# Antibody Fv design against molybdopterin converting factor

Target, molybdopterin converting factor: MEIQIISFGKISEFIAHQKLEISDISNTDELKAYLETSFPLLSNMKYKLSLNKDIVQENTAISNQDTVGIMPPFSGG

Starting Fv, with heavy (HC) and light (LC) chains each numbered sequentially: VH: QVQLQQSDAELVKPGASVKISCKASGYTSTISTTHWAKQKPEQGLEWIGYIFLSSGSTKYNEKFKGKATLTADKSSSTAYMQLNSLTSEDSAVYFCKRFPKDHWGQGTTLTVSS VL: DIQMTQSPASLSVSVGETVTITCRASENIVNQLAWYQQKQGKSPQLLVYAASHLADGVPSRFSGSGSGTQYSLKINSLQSEDFGSYYCQHHSLPPYTFGGGTRLEIK

Predicted structure:
Amino acid sequence: MEIQIISFGKISEFIAHQKLEISDISNTDELKAYLETSFPLLSNMKYKLSLNKDIVQENTAISNQDTVGIMPPFSGG
Amino acid sequence: QVQLQQSDAELVKPGASVKISCKASGYTSTISTTHWAKQKPEQGLEWIGYIFLSSGSTKYNEKFKGKATLTADKSSSTAYMQLNSLTSEDSAVYFCKRFPKDHWGQGTTLTVSS
Amino acid sequence: DIQMTQSPASLSVSVGETVTITCRASENIVNQLAWYQQKQGKSPQLLVYAASHLADGVPSRFSGSGSGTQYSLKINSLQSEDFGSYYCQHHSLPPYTFGGGTRLEIK
């Protein structure tokens, strides 16, 4: 499947907006592990994922053409 | 303090199979990947593939498809690599590692000898 | 697949010298590169991640640099404990290939 990665704030300094072609990843937990392998700076900071503009609160399935946002945490929600 | 403990060295005959284990201790998360690498003397390191411990999903280096099979037991936090149809070319030290942190197993030496 | 070309394959140097080891990727890996040290009979140990970030506990005499397809590991004022083998590895897209290695020996 193919997904879109969109980065925000400080994260955009080391992760560009990009498309990912993935075959072994089906949920947000697996995607987090994959992203931290590819971009190990993420493993040393707090961040949140969004899936199609909704903040990921728990492990969630990923579908083809989904958009994943990677962002610093922020107050106010 | 994650520690990865691999199974003991193996001496096997050509054509046999072997299953190498990699057990994590001190780990507090089920969200992890275990990567495997091969190191022959004088030939450096080759990446074999990885497995997600939670789901068992795998990614292989094409060179090792059919040679290596990765499995996992989530309840014991143990990853396994089975190597089939062994030849002398499979004699090497095999490492497991968890990414992105620097957690390596101690290595498992496989010797394939007639 | 992304190929990593590491040089030199071996190097003989004296304590106190400065060494540079290079890795060239066959395509842009966007700083997704690690450097490892391996002592004889031991597992590899991470020195540098994300091309330029030192791993915890690594002495400041080690530094990583580069971008795009060209990356380097520099060791200033070599110490006796720095002799061993060094490997780069990219983590851009699977397969996560290693460079061929550099054996650093005492002169």

All structures and binding changes here are computed predictions, not lab measurements.

## LC His91 to Thr

LC His91, in CDR-L3, only grazes target Thr37 and Ser38. Predicted binding to the target after the swap to Thr: improved.

Thr91 hydrogen-bonds to the backbone of both residues, and its own backbone bonds to Ser38. The gain probably comes from turning a loose contact into defined polar ones. This mutant becomes the template, the design on which further swaps are made and judged.

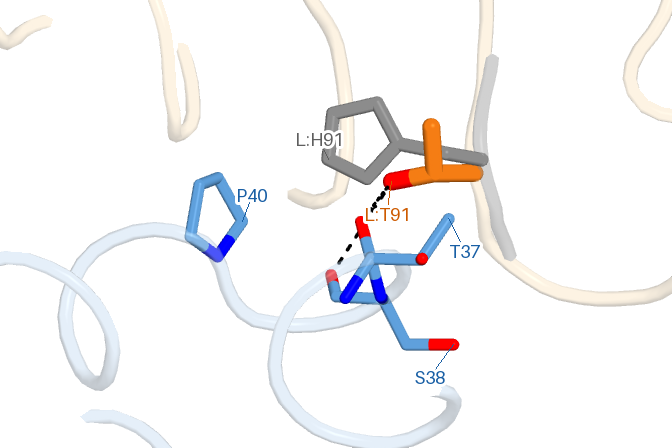
LC His91 to Thr beside target Thr37, Ser38 and Pro40, with the old side chain gray, the new one orange and target residues blue. The close-ups each come from a single predicted structure, whose polar contacts are dashed; the text follows the consensus of the predictions, so the two can differ.

## HC Ile31 to Ser and HC Phe99 to Ser

HC Ile31 in CDR-H1 rests against target Asp29, and HC Phe99 in CDR-H3 against target Thr37. Both become Ser. Predicted affinity for the target: much worse.

The mutant has no reliable placement from which to read contacts. Serine likely leaves too little packing surface, though neither swap can be blamed individually. The template stays.

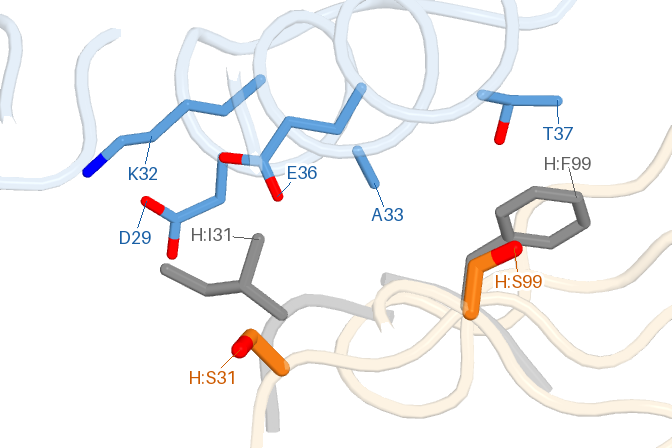
HC Ile31 to Ser and HC Phe99 to Ser, overlaid on the template's pose near target Asp29, Ala33 and Thr37.

## HC Ile31 to Lys

This mutant changes only HC Ile31, the neighbour of target Asp29. The swap to Lys sharply decreases the binder's predicted affinity.

Lysine could in principle pair with the aspartate, but no dependable complex emerges. An opposite charge alone appears insufficient in this template, which keeps Ile31.

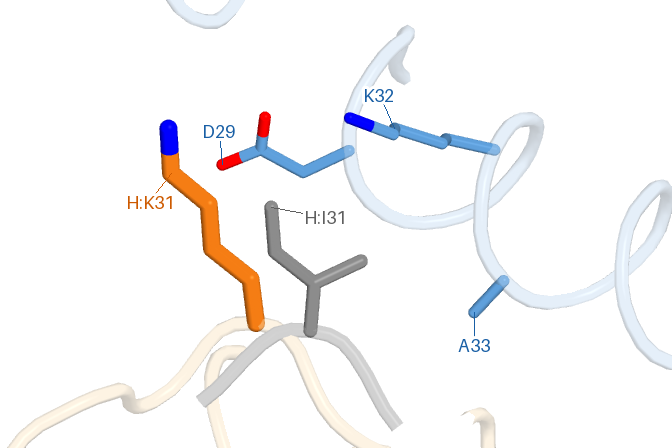
HC Ile31 to Lys with target Asp29, Lys32 and Ala33.

## LC His53 to Lys

LC His53, in CDR-L2, lies against target Leu41. Modelled binding after the swap to Lys: greatly reduced.

The binding geometry is uncertain. A flexible, charged side chain may cover a hydrophobic leucine less well than a flat ring does. His53 stays.

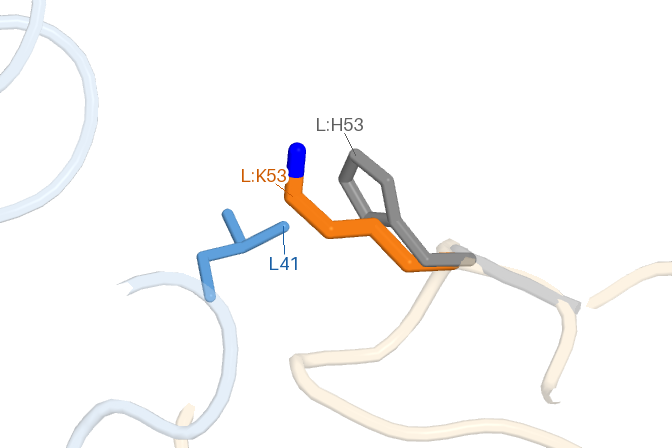
LC His53 to Lys, overlaid on the template's pose beside target Leu41.

## HC Phe52 to Pro and LC His53 to Leu

HC Phe52, in CDR-H2, spans target Asp24, Ile25, Glu30 and Ala33, while LC His53 meets target Leu41. They become Pro and Leu respectively. Expected affinity: far lower.

No trustworthy pose results, and both swaps are dropped. Proline removes a broad aromatic contact and may distort the loop, but its effect cannot be separated from that of the leucine.

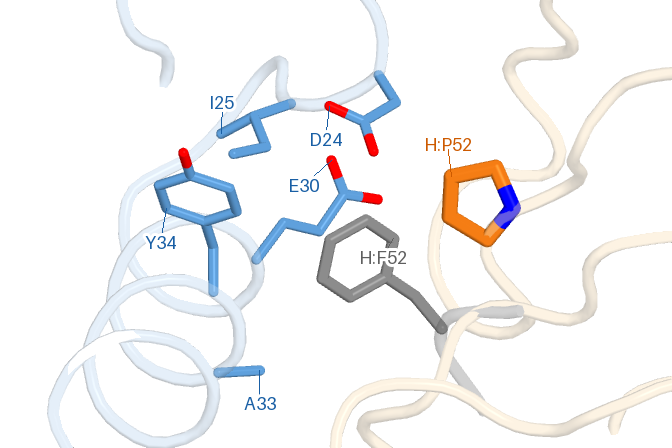
HC Phe52 to Pro with target Asp24, Ile25, Glu30 and Ala33.

## LC Pro94 to Leu

In the template, LC Pro94 of CDR-L3 sits against target Tyr34. Changing it to Leu strongly decreases predicted affinity.

The mutant cannot be placed with confidence. Proline both stiffens a loop and stacks well on aromatic rings, and leucine's hydrophobicity may not replace those properties. Pro94 is retained.

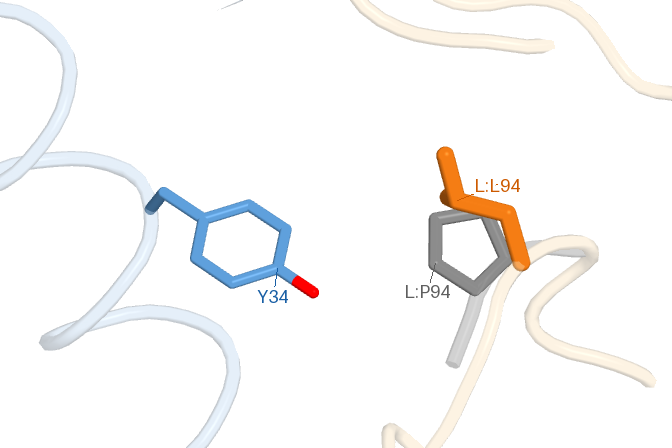
LC Pro94 to Leu, overlaid on the template's pose beside target Tyr34.

## HC Ile31 to Lys and HC Thr33 to Ile

In CDR-H1, HC Ile31 contacts target Asp29, while HC Thr33 hardly reaches target Ala33 and Thr37. Predicted binding after the swaps to Lys and Ile: improved.

HC Lys31 keeps the packing against Asp29 and adds a salt bridge to it, and HC Ile33 settles onto target Ala33. Elsewhere, HC Pro100 gains contact with target Pro40 and Ser43.

Lys31 alone fares badly on the same template, so Ile33 makes the difference between those two mutants. Its nonpolar side chain may seat the loop on the helix so that the salt bridge can form. Ile33 is not tested alone, which leaves the value of Lys31 open. Both swaps enter the template.

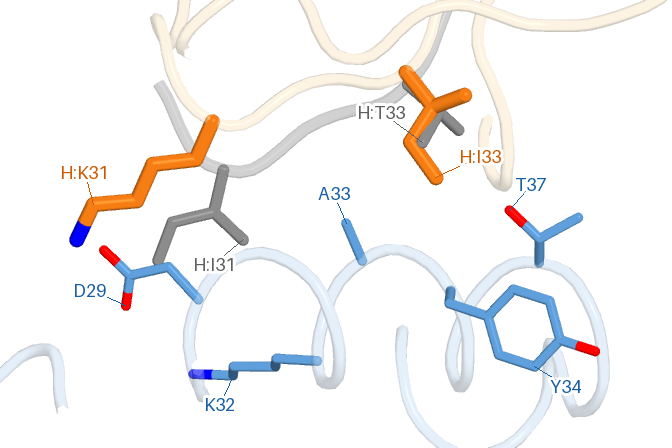
HC Ile31 to Lys and HC Thr33 to Ile with target Asp29, Ala33 and Thr37.

## HC Ser55 to Lys and LC Pro94 to Ser

HC Ser55, in CDR-H2, hydrogen-bonds to target Glu30, and LC Pro94 touches target Tyr34. They become Lys and Ser respectively. Computed affinity: much worse.

There is no reliable structure to inspect. Losing the proline might be enough, given the Leu result, but lysine may also be too long to replace serine's short hydrogen bond. Neither swap is kept.

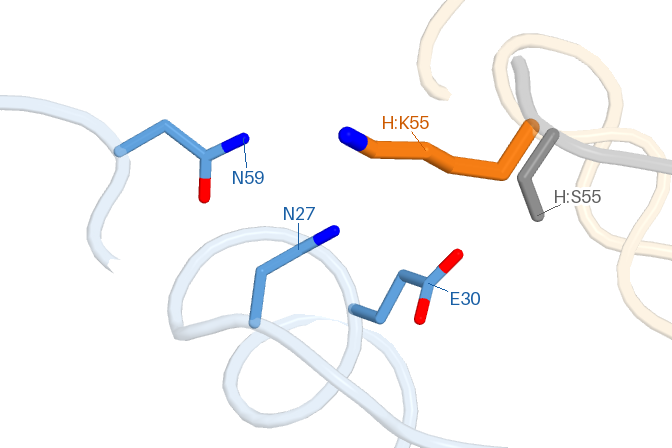
HC Ser55 to Lys, overlaid on the template's pose near target Asn27, Glu30 and Asn59.

## HC Phe52 to Trp

HC Phe52 now lies across target Asp24, Ile25 and Glu30. Enlarging it to Trp greatly decreases the binder's predicted affinity.

The pose is unresolved, but the bigger ring plausibly does not fit. Together with the earlier mutant carrying Pro here, this suggests a site suited to phenylalanine's size and shape. The template is unchanged.

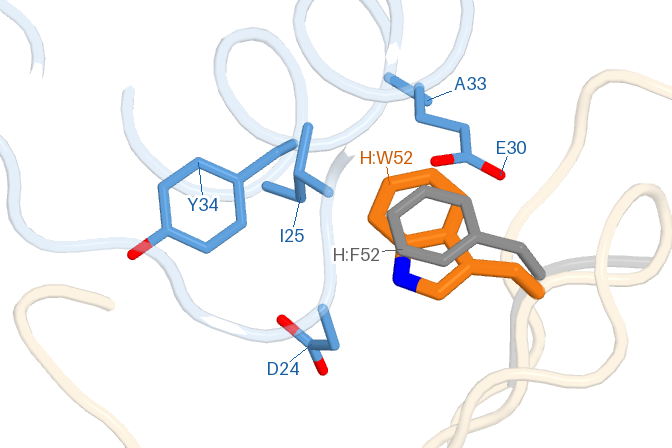
HC Phe52 to Trp with target Asp24, Ile25, Glu30 and Ala33.

## HC Tyr50 to Lys and LC Tyr49 to Lys

HC Tyr50, in CDR-H2, both touches and hydrogen-bonds to target Asp24. LC Tyr49, a framework residue, covers target Pro40 and Leu41 and bonds to Asn44. Predicted binding after both become Lys: sharply reduced.

No convincing complex forms in the prediction. Each tyrosine offers a ring and a hydroxyl, a combination lysine probably cannot mimic, though either swap could account for the loss. Both tyrosines stay.

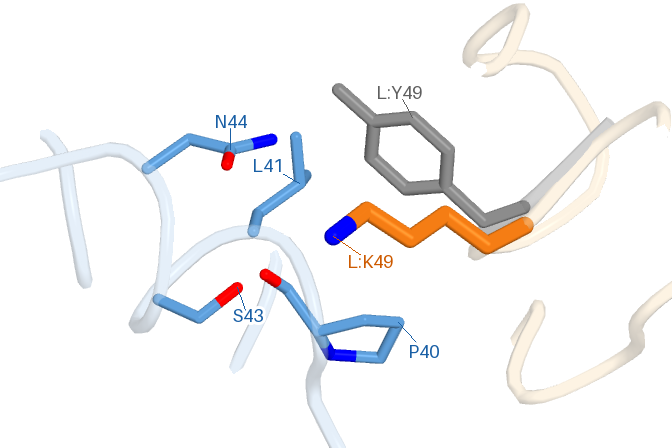
LC Tyr49 to Lys, overlaid on the template's pose near target Pro40, Leu41 and Asn44.

## HC Lys101 to Pro

HC Lys101, in CDR-H3, only brushes target Ser43 and Asn44 in the template. It becomes Pro. Predicted affinity: improved.

Pro101 has no consistent target contact, but its neighbours shift. HC Phe99 picks up target Glu36 and Pro40 as HC Pro100 lets go of them. The benefit therefore seems indirect, perhaps from a stiffer or reshaped loop. Pro101 joins the template.

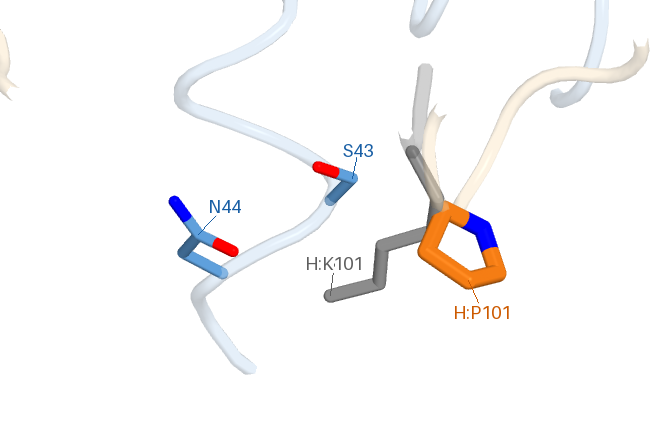
HC Lys101 to Pro with target Ser43 and Asn44.

## LC Thr91 to His

LC Thr91 bonds to the backbone of target Thr37 and Ser38, and through its own backbone to Ser38. Within the current binder, the swap back to His increases predicted affinity.

His91 now hydrogen-bonds to the backbone of both residues, which it only grazes in the starting design, and also leans on target Pro40. HC Pro100 regains target Glu36 and Pro40, while HC Phe99 trades its packing against Glu36 and Thr37 for a backbone hydrogen bond to Thr37.

The intervening HC swaps apparently let histidine supply both bonding and packing, so the preference at this position depends on its surroundings. His91 is carried forward.

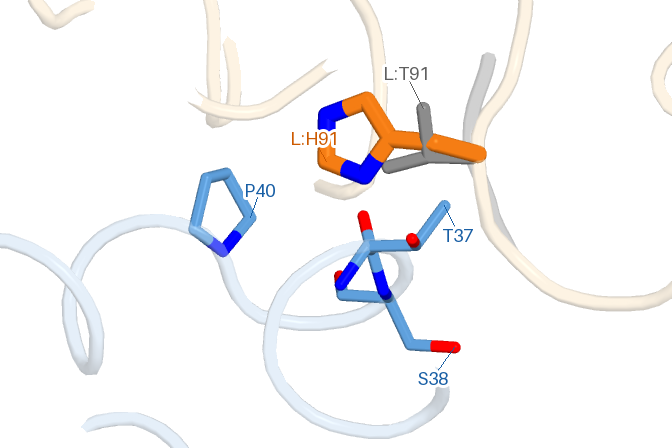
LC Thr91 to His with target Thr37, Ser38 and Pro40.

## LC Pro94 to Thr

LC Pro94 still rests on target Tyr34. Modelled binding after the swap to Thr: greatly reduced.

Thr94 makes no stable contact, and HC Pro100 loses target Pro40. New packing of HC Phe52 on target Asp24 and HC Phe99 on target Thr37 does not compensate. Every mutant lacking Pro94 fares badly, which points to a need for its ring or its rigidity. It stays in the template.

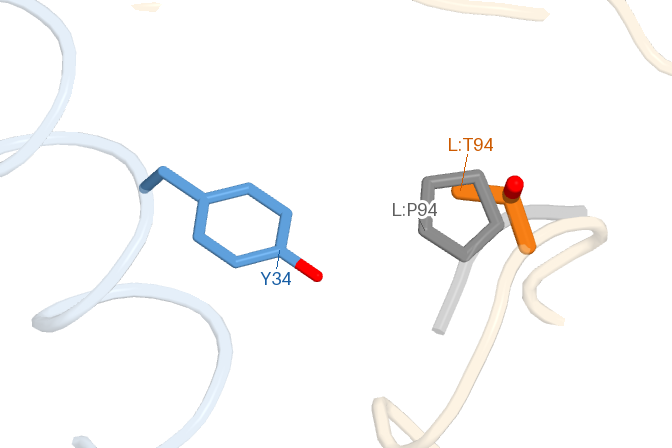
LC Pro94 to Thr beside target Tyr34.

## LC Ser92 to Arg

LC Ser92, in CDR-L3, hydrogen-bonds through its backbone to target Ser38. It becomes Arg. Expected affinity: far lower.

Arg92 bonds to target Gln18 instead, and LC Tyr49 gains contact with target Leu41. A bond from a long, flexible side chain may be a poor exchange for the backbone link to Ser38. The swap is discarded.

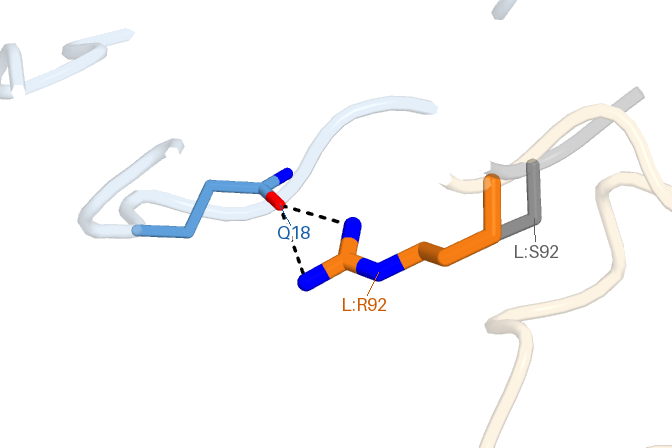
LC Ser92 to Arg beside target Gln18.

## LC His91 to Tyr

LC His91 bonds to the backbone of target Thr37 and Ser38 and touches Pro40. The change to Tyr strongly decreases the binder's predicted affinity.

Tyr91 presses against Ser38 and Pro40 but makes neither hydrogen bond. Elsewhere, packing is lost between HC Lys59 and target Asp24, LC Gln32 and target Phe39, and LC Pro94 and target Tyr34. The longer side chain probably nudges the Fv out of position. His91 remains.

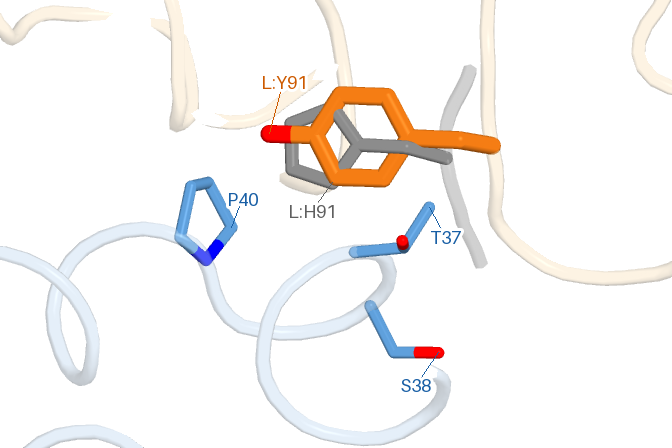
LC His91 to Tyr with target Thr37, Ser38 and Pro40.

## Final design: HC Ile31 to Lys, Thr33 to Ile and Lys101 to Pro

The best design carries these three HC swaps and the original LC. Its predicted binding is far better than that of the starting design, and its interface is modelled with confidence.

Final sequence: VH: QVQLQQSDAELVKPGASVKISCKASGYTSTKSITHWAKQKPEQGLEWIGYIFLSSGSTKYNEKFKGKATLTADKSSSTAYMQLNSLTSEDSAVYFCKRFPPDHWGQGTTLTVSS VL: DIQMTQSPASLSVSVGETVTITCRASENIVNQLAWYQQKQGKSPQLLVYAASHLADGVPSRFSGSGSGTQYSLKINSLQSEDFGSYYCQHHSLPPYTFGGGTRLEIK

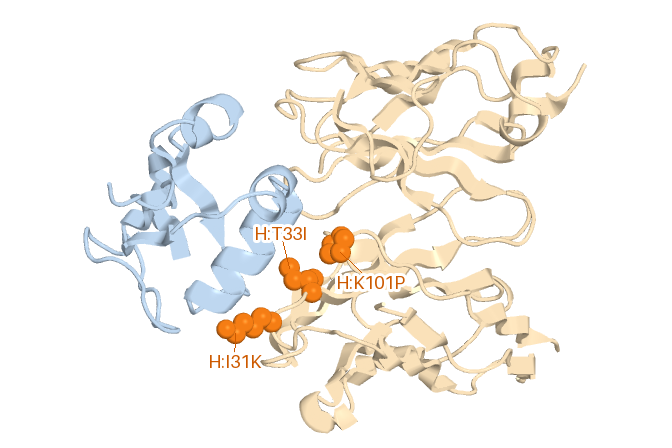
The whole final complex, with the target pale blue, the binder pale orange and side chains that differ from the start as orange spheres.

## What this target wants

The predictions favor hydrogen bonds to target Thr37 and Ser38, surrounded by close packing. LC position 91 needs a side chain that bonds to their backbone, with His preferred once the HC swaps are present. LC Ser92, LC Gln32 and HC Phe99 add further bonds there. The packing comes largely from rings: LC Pro94 on target Tyr34, LC Tyr96 on Thr37, LC Tyr49 and HC Pro100 on Pro40, and LC His53 on Leu41. HC Pro101 seems to help through loop shape.

At the target's acidic residues, the favored arrangement keeps HC Tyr50 bonded to Asp24, HC Ser55 bonded to Glu30, and HC Phe52 against Ile25 and Glu30. HC Lys31 opposite Asp29 is favored only alongside nonpolar HC Ile33 on target Ala33.

The predictions disfavor larger rings at HC 52 or LC 91, any tested replacement of LC Pro94, and long cationic side chains at LC 53 or 92. Mutants that place lysine near an acidic residue mostly fare badly, so charge matching alone is a poor guide on this surface.